A binder for this site on a VWA domain-containing protein from Gammaproteobacteria has to deal with two kinds of chemistry at once. Oily leucine and phenylalanine side chains lie beside acidic and basic ones, and covering the first group without stranding a charge from the second takes careful placement. Every structure here is modelled, and each effect on binding comes from a calculation, not an experiment.

The target sequence: MKDIKKLFRTGHKSDEKPDSDARAVSARPEIDAFLQKVAAMPPVQPGNAAGRLVFALDATGSREATWDQAMQLQADMFNSAQALGGLQVQLCYFRGVADFYASEWYLESTPLLNTMTGIRCHAGMTKIEQLLDHVKAETRQSRVHAVVYIGDCMEESLDLLCQRAGELGLLNVPLFMFQEGTDPTARRCFVEMARLSGGAYSPFDNSSAGQLRDLLKAVAVYASGGLKALQDFSKKAHPAVKLLGHQLSR

The starting design, a 92-residue minibinder: MRRLIRIMKRLLAALREAPGRHSAEARRNMRMLRKYIAIGESYLRNGATPQQVENWYFDAVDVISDAGNFLIRDAEEDEAWVRRGGKPRSRR

The two are predicted to dock like this:
């Protein structure tokens, strides 16, 4: 069997090829597409418990600027979810040759910030496969509602990562893949991982911190309250998000 | 449940055509796939408690994962063997 990814297909009529037109002038169409995909996802059905989100970052090499953005923005995830029953966040990161770390589950921003402040990036290899295996183990113990992954590349096999993403999709754990940079192999892999898990992909530019904030808030709202909460959030966000929310509610 | 059963049946078919289909690991994966297909079909016909369905669902994903891992490794081994000048193993 040469293409194991076909085993995880749902039979969707998706003509979803990533638009490779690099002439897109603004990140707004990409943000709108991301929010549209999240809004179209099946509702996170209600436990009355707080949503559980894995917040995962590549802490290898020269990633400190992205790490610093994540520290500044993680509080917004907790705040956005507070009225919806709250959010539990587990930090996961990898760095160096062998380090993979998963924190305890935090119910509020301050302890997570304290943990993140003490972490230094080290050159190394990506451990995305180990992250996905960890998430599978976590959701077996108690439902994980969403995974946010922020990174720029991958060294693992595309087939292996896509299989792990498909398995998480079978377990209703969507991956929200945020790519920094332009590595086309990683783009193809991250887009496919998002599709197979039932999540969404967005590139981001470090010079556009407001865009990353809006994307992280949207995922946090989804993880805590599902489709209804995301639609309400979209009404208060960018005008393009309001238009997309209206189109999806039809 | 029906989606996982369909996936497991596709994996079973893929294992029957794999280059390493005669290995002990392939036979174990086929046995596990057949086992969980049968349990799932029985639950659909006869009903099951929510706990039985949940336990089955997680176990079925593990069986799917094990079979998928084998198929990826087996294909990579056959490709490496062919690169070294060997004949494809899929026919024998």
């Amino acid at each position: 069997m040469k293409d194991i990814k076909k085993l995880f297909r749902t039979g969707h009529k998706s003509d979803e090829k990533p638009d490779s037109d690099a002439r897109a002038v603004s990140a707004r169409p990409e943000i709108d597409a991301f929010l549209q995909k999240v809004a179209a996802m099946p509702p996170v059905q209600p436990g009355n418990a707080a949503g559980r989100l894995v917040f995962a970052l590549d802490a290898t090499g020269s990633r400190e600027a992205t790490w610093d953005q994540a520290m500044q923005l993680q509080a917004d995830m907790f705040n956005s979810a507070q009225a919806l029953g709250g959010l539990q966040v587990q930090l996961c990161y990898f760095r160096g040759v062998a380090d993979f770390y998963a924190s305890e589950w935090y119910l509020e921003s301050t302890p997570l910030l304290n943990t993140m402040t003490g972490i230094r990036c080290h050159a190394g290899m990506t451990k995305i496969e180990q992250l996905l295996d960890h998430v599978k183990a976590e959701t077996r113990q108690s439902r994980v509602h969403a995974v946010v992954y922020i990174g720029d590349c991958m060294e693992e096999s595309l087939d292996l990562l896509c299989q792990r993403a498909g398995e998480l999709g079978l377990l209703n754990v969507p991956l929200f893949m945020f790519q920094e940079g332009t590595d086309p192999t990683a783009r193809r892999c991250f887009v496919e991982m998002a599709r197979l898990s039932g999540g969404a992909y967005s590139p981001f530019d470090n010079s556009s911190a407001g865009q990353l904030r809006d994307l992280l808030k949207a995922v946090a709202v989804y993880a805590s309250g599902g489709l209804k909460a995301l639609q309400d959030f979209s009404k208060k966000a960018h005008p393009a998000v309001k238009l997309l929310g209206h189109q999806l509610s039809r | 449940m029906r989606r996982l059963i369909r996936i497991m049946k596709r994996l079973l078919a893929a294992l029957r055509e794999a280059p390493g289909r005669h290995s002990a690991e392939a036979r174990r994966n086929m046995r596990m796939l057949r086992k969980y297909i049968a349990i799932g079909e029985s639950y659909l016909r006869n009903g099951a408690t929510p706990q039985q369905v949940e336990n089955w669902y997680f176990d079925a994903v593990d069986v799917i994962s094990d079979a998928g891992n084998f198929l990826i490794r087996d294909a990579e081994e056959d490709e490496a063997w062919v690169r070294r000048g060997g004949k494809p193993r899929s026919r024998r």

The binder's first helix lies against target Leu7, Phe8 and Leu170, while its third runs past target Lys136, Arg140, Gln163, Arg164 and Glu167. Each round alters the parent sequence, meaning the best design so far, and is compared with it.

What happens when the binder's third helix takes Phe58Tyr, Ser65Ala and Asn69Lys? Predicted binding is much weaker. In the parent, Phe58 rests against target Thr139, Arg140 and Leu171, Ser65 hydrogen-bonds to target Lys136 and Glu167, and Asn69 to target Gln163 and Arg164. The variant cannot be placed reliably, so its contacts are unknown. Losing the serine hydroxyl or putting lysine near an arginine could hurt, but no single change can be blamed.

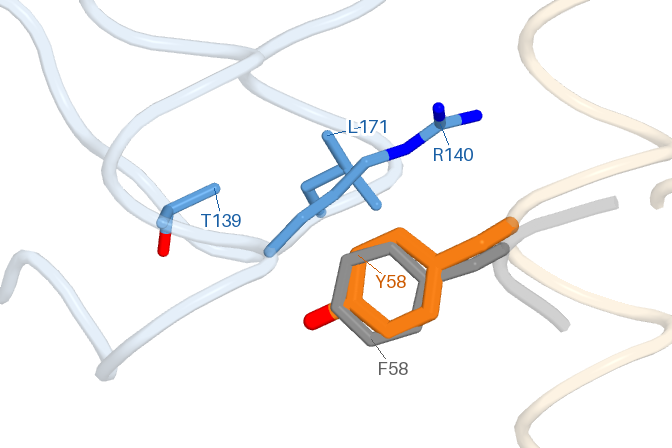
Phe58Tyr beside target Thr139, Arg140 and Leu171, with the old side chain gray, the new one orange and target residues blue. Only one of the repeated predictions is pictured each time, with dashes for its possible hydrogen bonds; only those that persist from model to model count as bonds in the text.

How does the binder fare with Arg3Val and Leu11Val in the first helix and Ser65Thr in the third? The calculation strongly disfavors the set. The parent's Arg3 hydrogen-bonds to the backbone of target Phe8, and its Leu11 touches target Leu7. Valine is shorter than either and has no polar group, so it may fall short of those partners, though there is no trustworthy model to confirm this.

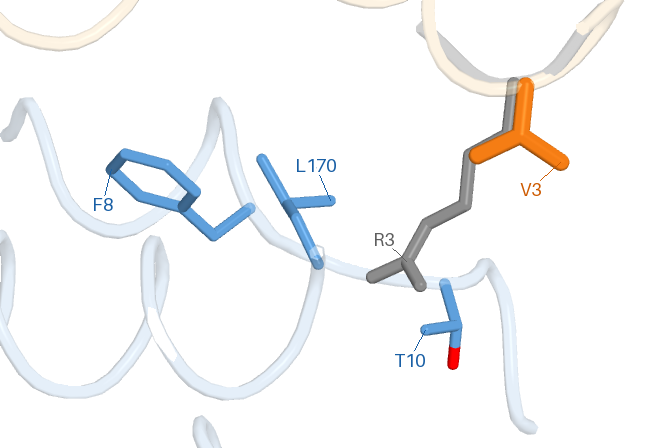
Arg3Val laid onto the parent's pose, near target Phe8, Thr10 and Leu170.

What does Phe58Val do by itself? It is expected to reduce affinity sharply, and the binder's position becomes uncertain. Phenylalanine offers a broad, flat face to target Thr139, Arg140 and Leu171, and a small branched side chain probably cannot cover the same ground.

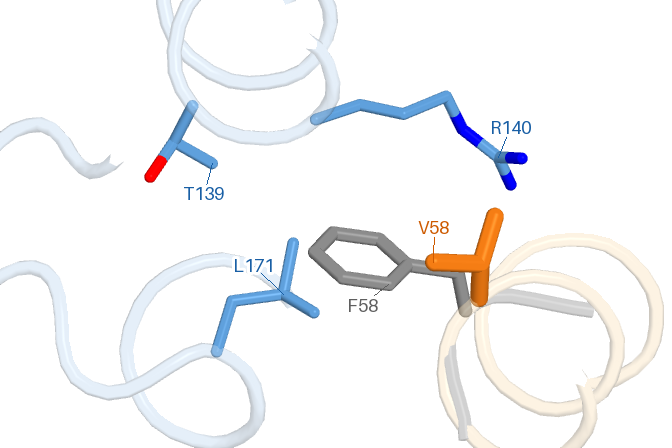
Phe58Val laid onto the parent's pose, with target Thr139, Arg140 and Leu171.

And Ser65Thr alone? Predicted binding is weaker. Threonine keeps the hydroxyl that serine presents to target Lys136 and Glu167, but adds a methyl group. That branch may crowd the site or sit poorly in the binder's helix; with no dependable placement, the contacts cannot settle the matter.

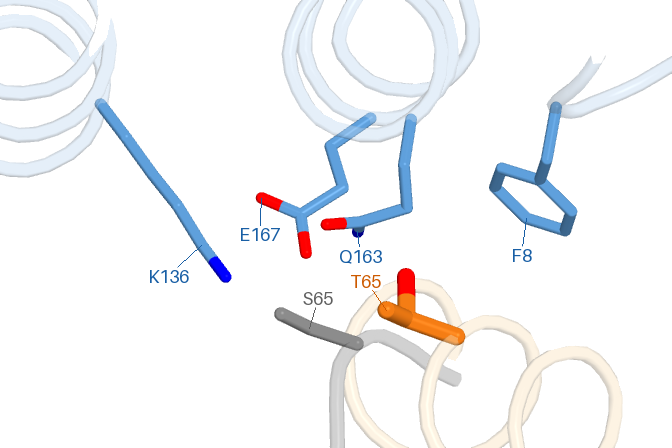
Ser65Thr among target Phe8, Lys136, Gln163 and Glu167.

What comes of the aromatic trio Ile7Tyr, Ala14Trp and Ile64Trp? It is predicted to diminish binding greatly. In the parent, Ile7 meets target Leu170, Ile64 meets target Phe8, and Ala14 only grazes target Met1. The variant settles into no clear arrangement, perhaps because large rings do not fit where the binder's first and third helices already lie close to the target.

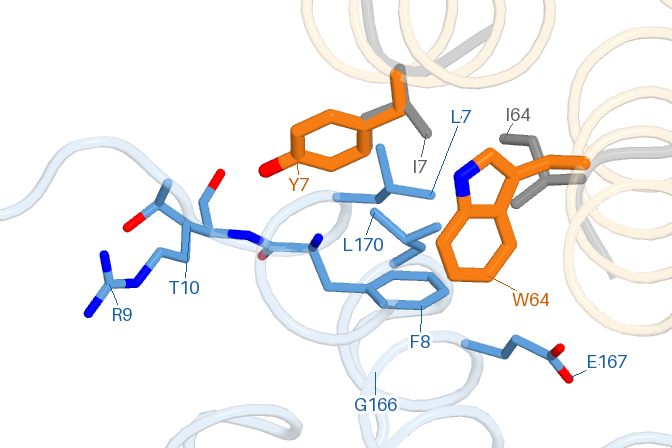
Ile64Trp and Ile7Tyr laid onto the parent's pose, with target residues including Leu7, Phe8, Glu167 and Leu170.

How does the site respond to Asn69Asp in the binder's third helix? This change is expected to enhance affinity greatly, and it enters the parent sequence. Asparagine's hydrogen bonds to target Gln163 and Arg164 give way to a salt bridge with Arg164, and binder Ser65 now nestles against target Glu167. Aspartate is nearly the same shape as asparagine, so charge is the likely reason. The attraction apparently outweighs having the like charge of target Glu167 nearby.

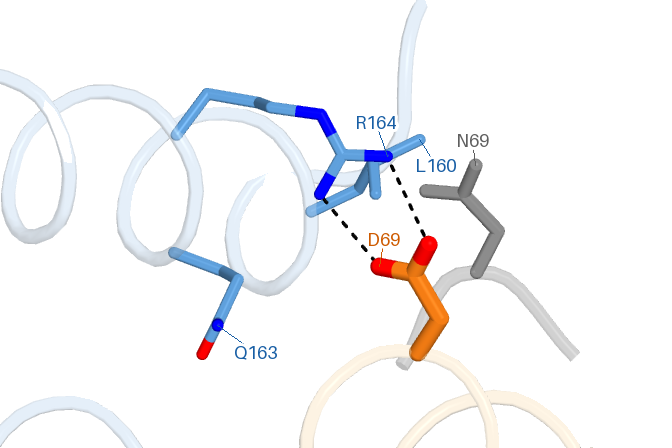
Asn69Asp next to target Leu160, Gln163 and Arg164.

Where do Arg6Val, Tyr57Phe and Asp69Asn take the new parent? To far weaker predicted binding. Binder Arg6 has no steady partner, but the other changes remove Tyr57's hydroxyl, which bonds to the backbone of target Leu170, and the charge that pairs with target Arg164. No reliable complex emerges. Undoing the previous round plausibly accounts for part of the loss.

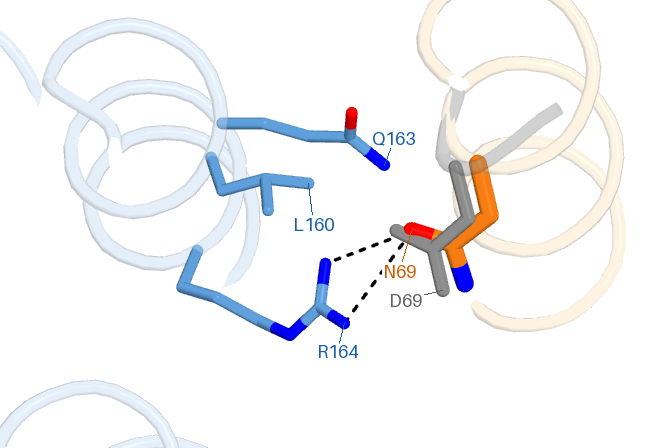
Asp69Asn with target Leu160, Gln163 and Arg164.

What about Leu4Ile and Ile7Val in the first helix? The pair is favored by the calculation and is carried forward. Binder residue 4 stays on target Leu170, while residue 7 goes from touching target Leu7 and Leu170 to touching Phe8 and Leu170. Binder Arg10 gains hydrogen bonds to the target backbone at Leu7 and Arg9, and the backbone of binder Ile64 bonds to target Gln163, although Ser65 loses its snug fit against target Glu167. The reshaped side chains may let the helix seat better.

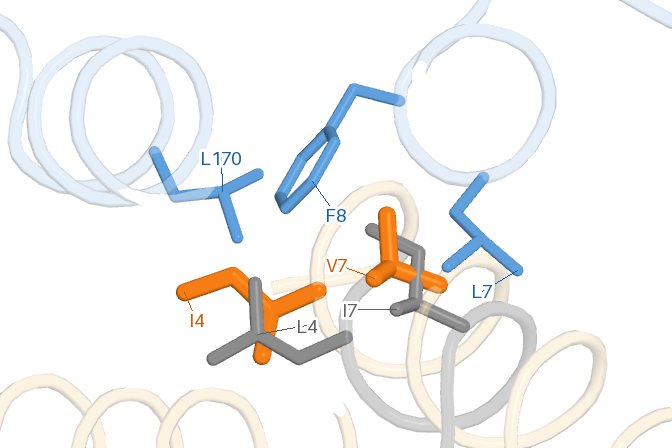
Ile7Val and Leu4Ile against target Leu7, Phe8 and Leu170.

What follows from Val7Gly and Arg10Trp on the same helix? Predicted binding drops steeply. Glycine gives up valine's contacts with target Phe8 and Leu170 and merely brushes Leu7. Tryptophan lies against target Asp3 and Ile4, without arginine's hydrogen bonds to the target backbone at Lys6, Leu7 and Arg9. Either loss could matter, and glycine also tends to loosen helices.

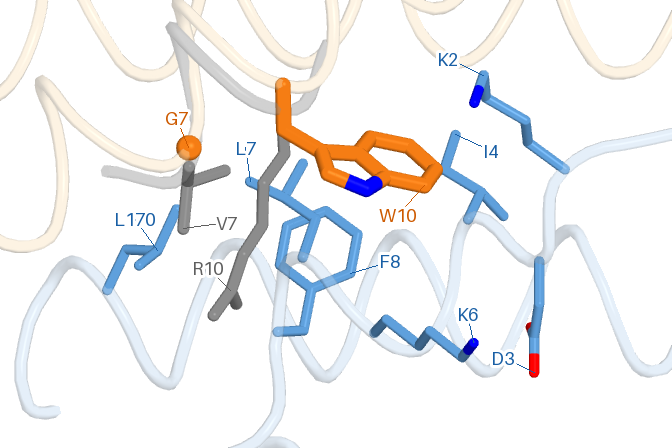
Arg10Trp and Val7Gly with target residues including Asp3, Ile4, Leu7, Phe8 and Leu170.

How does Phe58Met compare with the parent? It is expected to reduce affinity. Methionine still reaches target Arg140 and Leu171, and adds a backbone hydrogen bond to Arg140, but misses Thr139. Nearby, binder Asp59 loses its salt bridge to target Arg140, and binder Val61 comes away from target Glu167 and Leu170. Taken with the valine result, this suggests that the ring's shape matters beyond its oiliness.

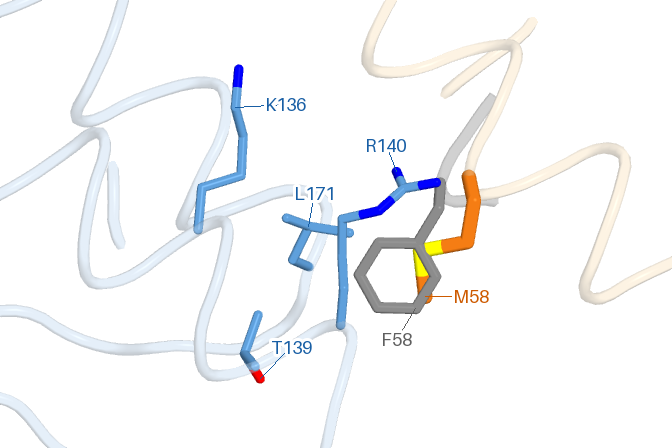
Phe58Met beside target Lys136, Thr139, Arg140 and Leu171.

What if the first helix carries Arg3Ala, Ile4Lys and Leu11Arg? The calculation disfavors this combination. Alanine drops the hydrogen bond to the backbone of target Phe8, and Arg11 leaves target Leu7 for a faint contact with Gln163. Lys4 does bond to the backbone of target Leu170, but the binder shifts, its Val7 parting from target Phe8 and its Arg10 from target Leu7. The new bond seems too little compensation.

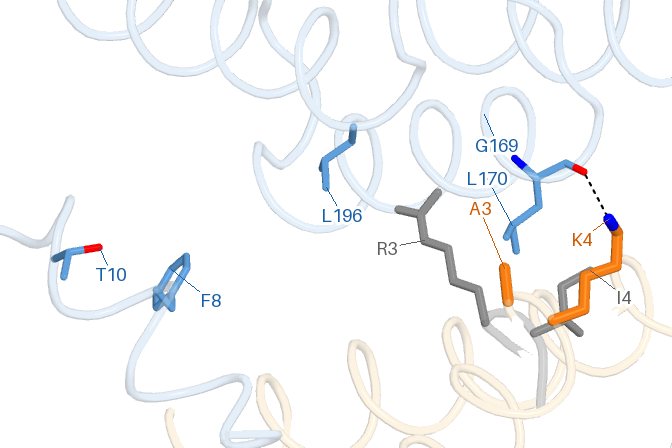
Arg3Ala and Ile4Lys near target Phe8, Thr10, Gly169, Leu170 and Leu196.

What is the effect of Ser65Asp in the third helix? It is predicted to diminish binding severely. In the current parent, serine hydrogen-bonds to target Arg164 and Glu167. Aspartate forms a salt bridge with that arginine but also sits close to the target's acidic Asp133 and Glu167. Repulsion, along with the cost of taking a charge out of water, probably exceeds the gain.

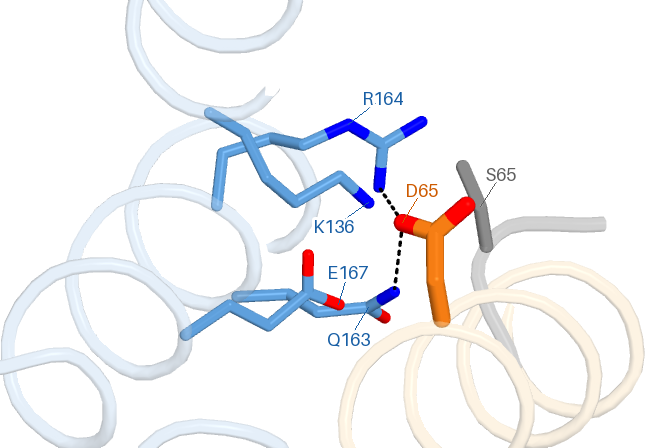
Ser65Asp among target Lys136, Gln163, Arg164 and Glu167.

How do Ile39Gln, Tyr57Lys and Lys87His play out? Predicted binding is stronger, and all three join the parent sequence. Binder positions 39, in the second helix, and 87, in a loop, have no lasting target contact before or after. Tyr57 by now only skims target Leu170 and Leu171, and lysine does likewise while also brushing Asn172. These contacts do not explain the gain.

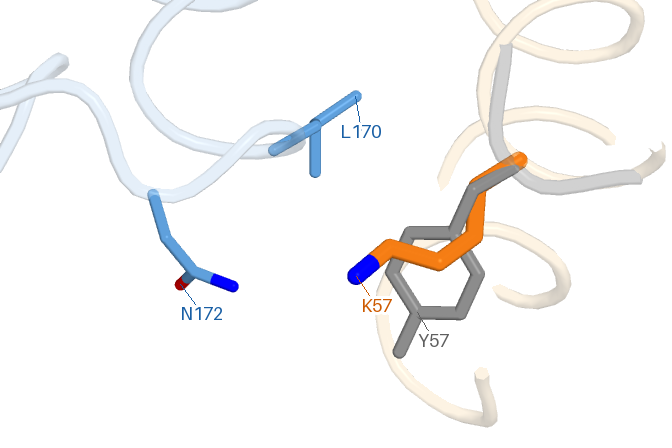
Tyr57Lys near target Leu170 and Asn172.

What does reversing a charge with Asp69Arg do? The change is disfavored by the calculation. Arginine finds a salt bridge of its own with target Glu129, but it puts a positive charge beside target Arg164, aspartate's former partner. Trading that attraction for repulsion likely costs more than the new pairing returns.

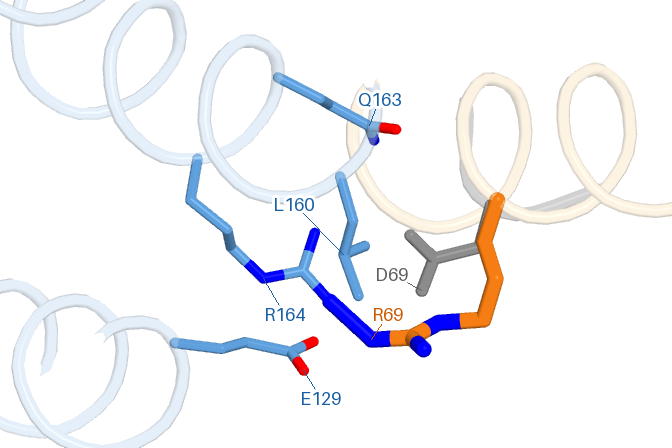
Asp69Arg with target Glu129, Leu160, Gln163 and Arg164.

How are Leu11Val, Ser65Tyr and Asp69Tyr received? Together they are expected to reduce affinity a great deal. Valine keeps the contact with target Leu7. Tyr65 lies across target Arg164 and Glu167, keeping the hydrogen bond to the arginine but not to the glutamate, and Tyr69 leans on target Leu160 in place of the salt bridge. Added ring surface appears to be a poor substitute for those polar pairings.

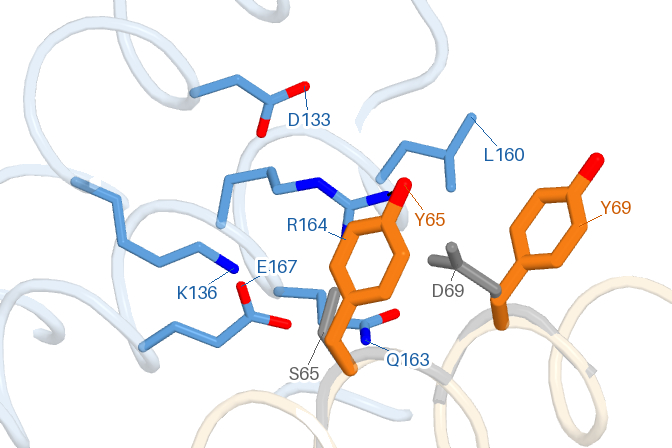
Ser65Tyr and Asp69Tyr with target Asp133, Lys136, Leu160, Gln163, Arg164 and Glu167.

What results from Ala14Leu, Asp59Glu and Val61Phe, each a larger side chain? Predicted binding is far weaker. Leu14 reaches target Leu7, but Glu59 lacks aspartate's salt bridge to target Arg140, and Phe61 keeps target Leu170 and Leu171 while losing Glu167. The binder moves, drawing its Ile4 off target Leu170 and its Phe58 off target Thr139 and Leu171. Extra bulk may be levering the surfaces apart, though the changes are not tested separately.

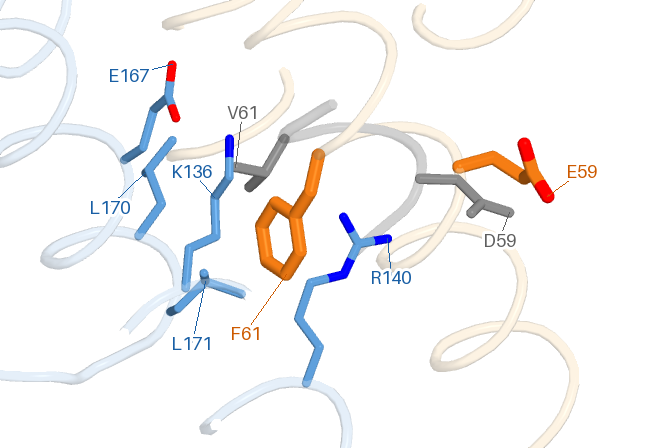
Val61Phe and Asp59Glu beside target Lys136, Arg140, Glu167, Leu170 and Leu171.

The best design of the series carries Leu4Ile, Ile7Val, Ile39Gln, Tyr57Lys, Asn69Asp and Lys87His. Its interface is modelled with confidence, and its predicted binding is much stronger than that of the start.

Its sequence: MRRIIRVMKRLLAALREAPGRHSAEARRNMRMLRKYIAQGESYLRNGATPQQVENWKFDAVDVISDAGDFLIRDAEEDEAWVRRGGHPRSRR

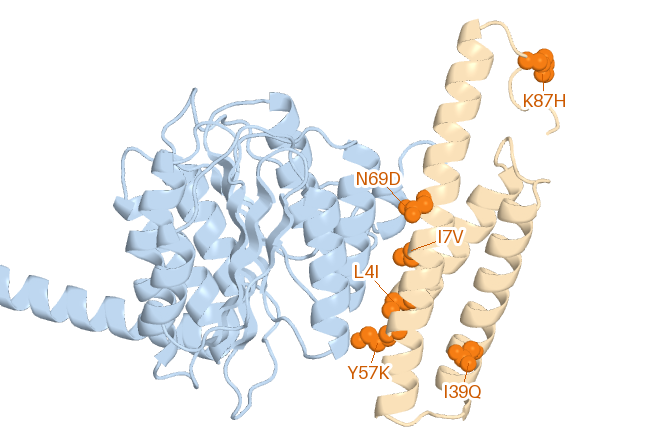
The final complex, with the target pale blue, the binder pale orange and side chains that differ from the start as orange spheres.

For this target, the predictions favor compact hydrophobic side chains over the oily patch: binder Ile4, Val7, Leu11, Val61 and Ile64 against target Leu7, Phe8, Leu170 and Leu171. At binder position 58 they prefer phenylalanine to methionine or valine. Polar partners complete the modelled interface, with binder Arg10 holding the target backbone, binder Asp59 and Asp62 pairing with target Arg140, and Asp62 also with target Lys136.

The clearest preferences on charge lie a helical turn apart on the binder. Position 69 does best with aspartate facing target Arg164, while position 65, which also meets target Glu167, does best with small, neutral serine. The calculations argue against a positive charge at 69 and an acid or a branch at 65. Less firmly, since those changes come in groups, they also argue against stripping away the first helix's contacts or putting large rings at binder positions 7, 61 and 64.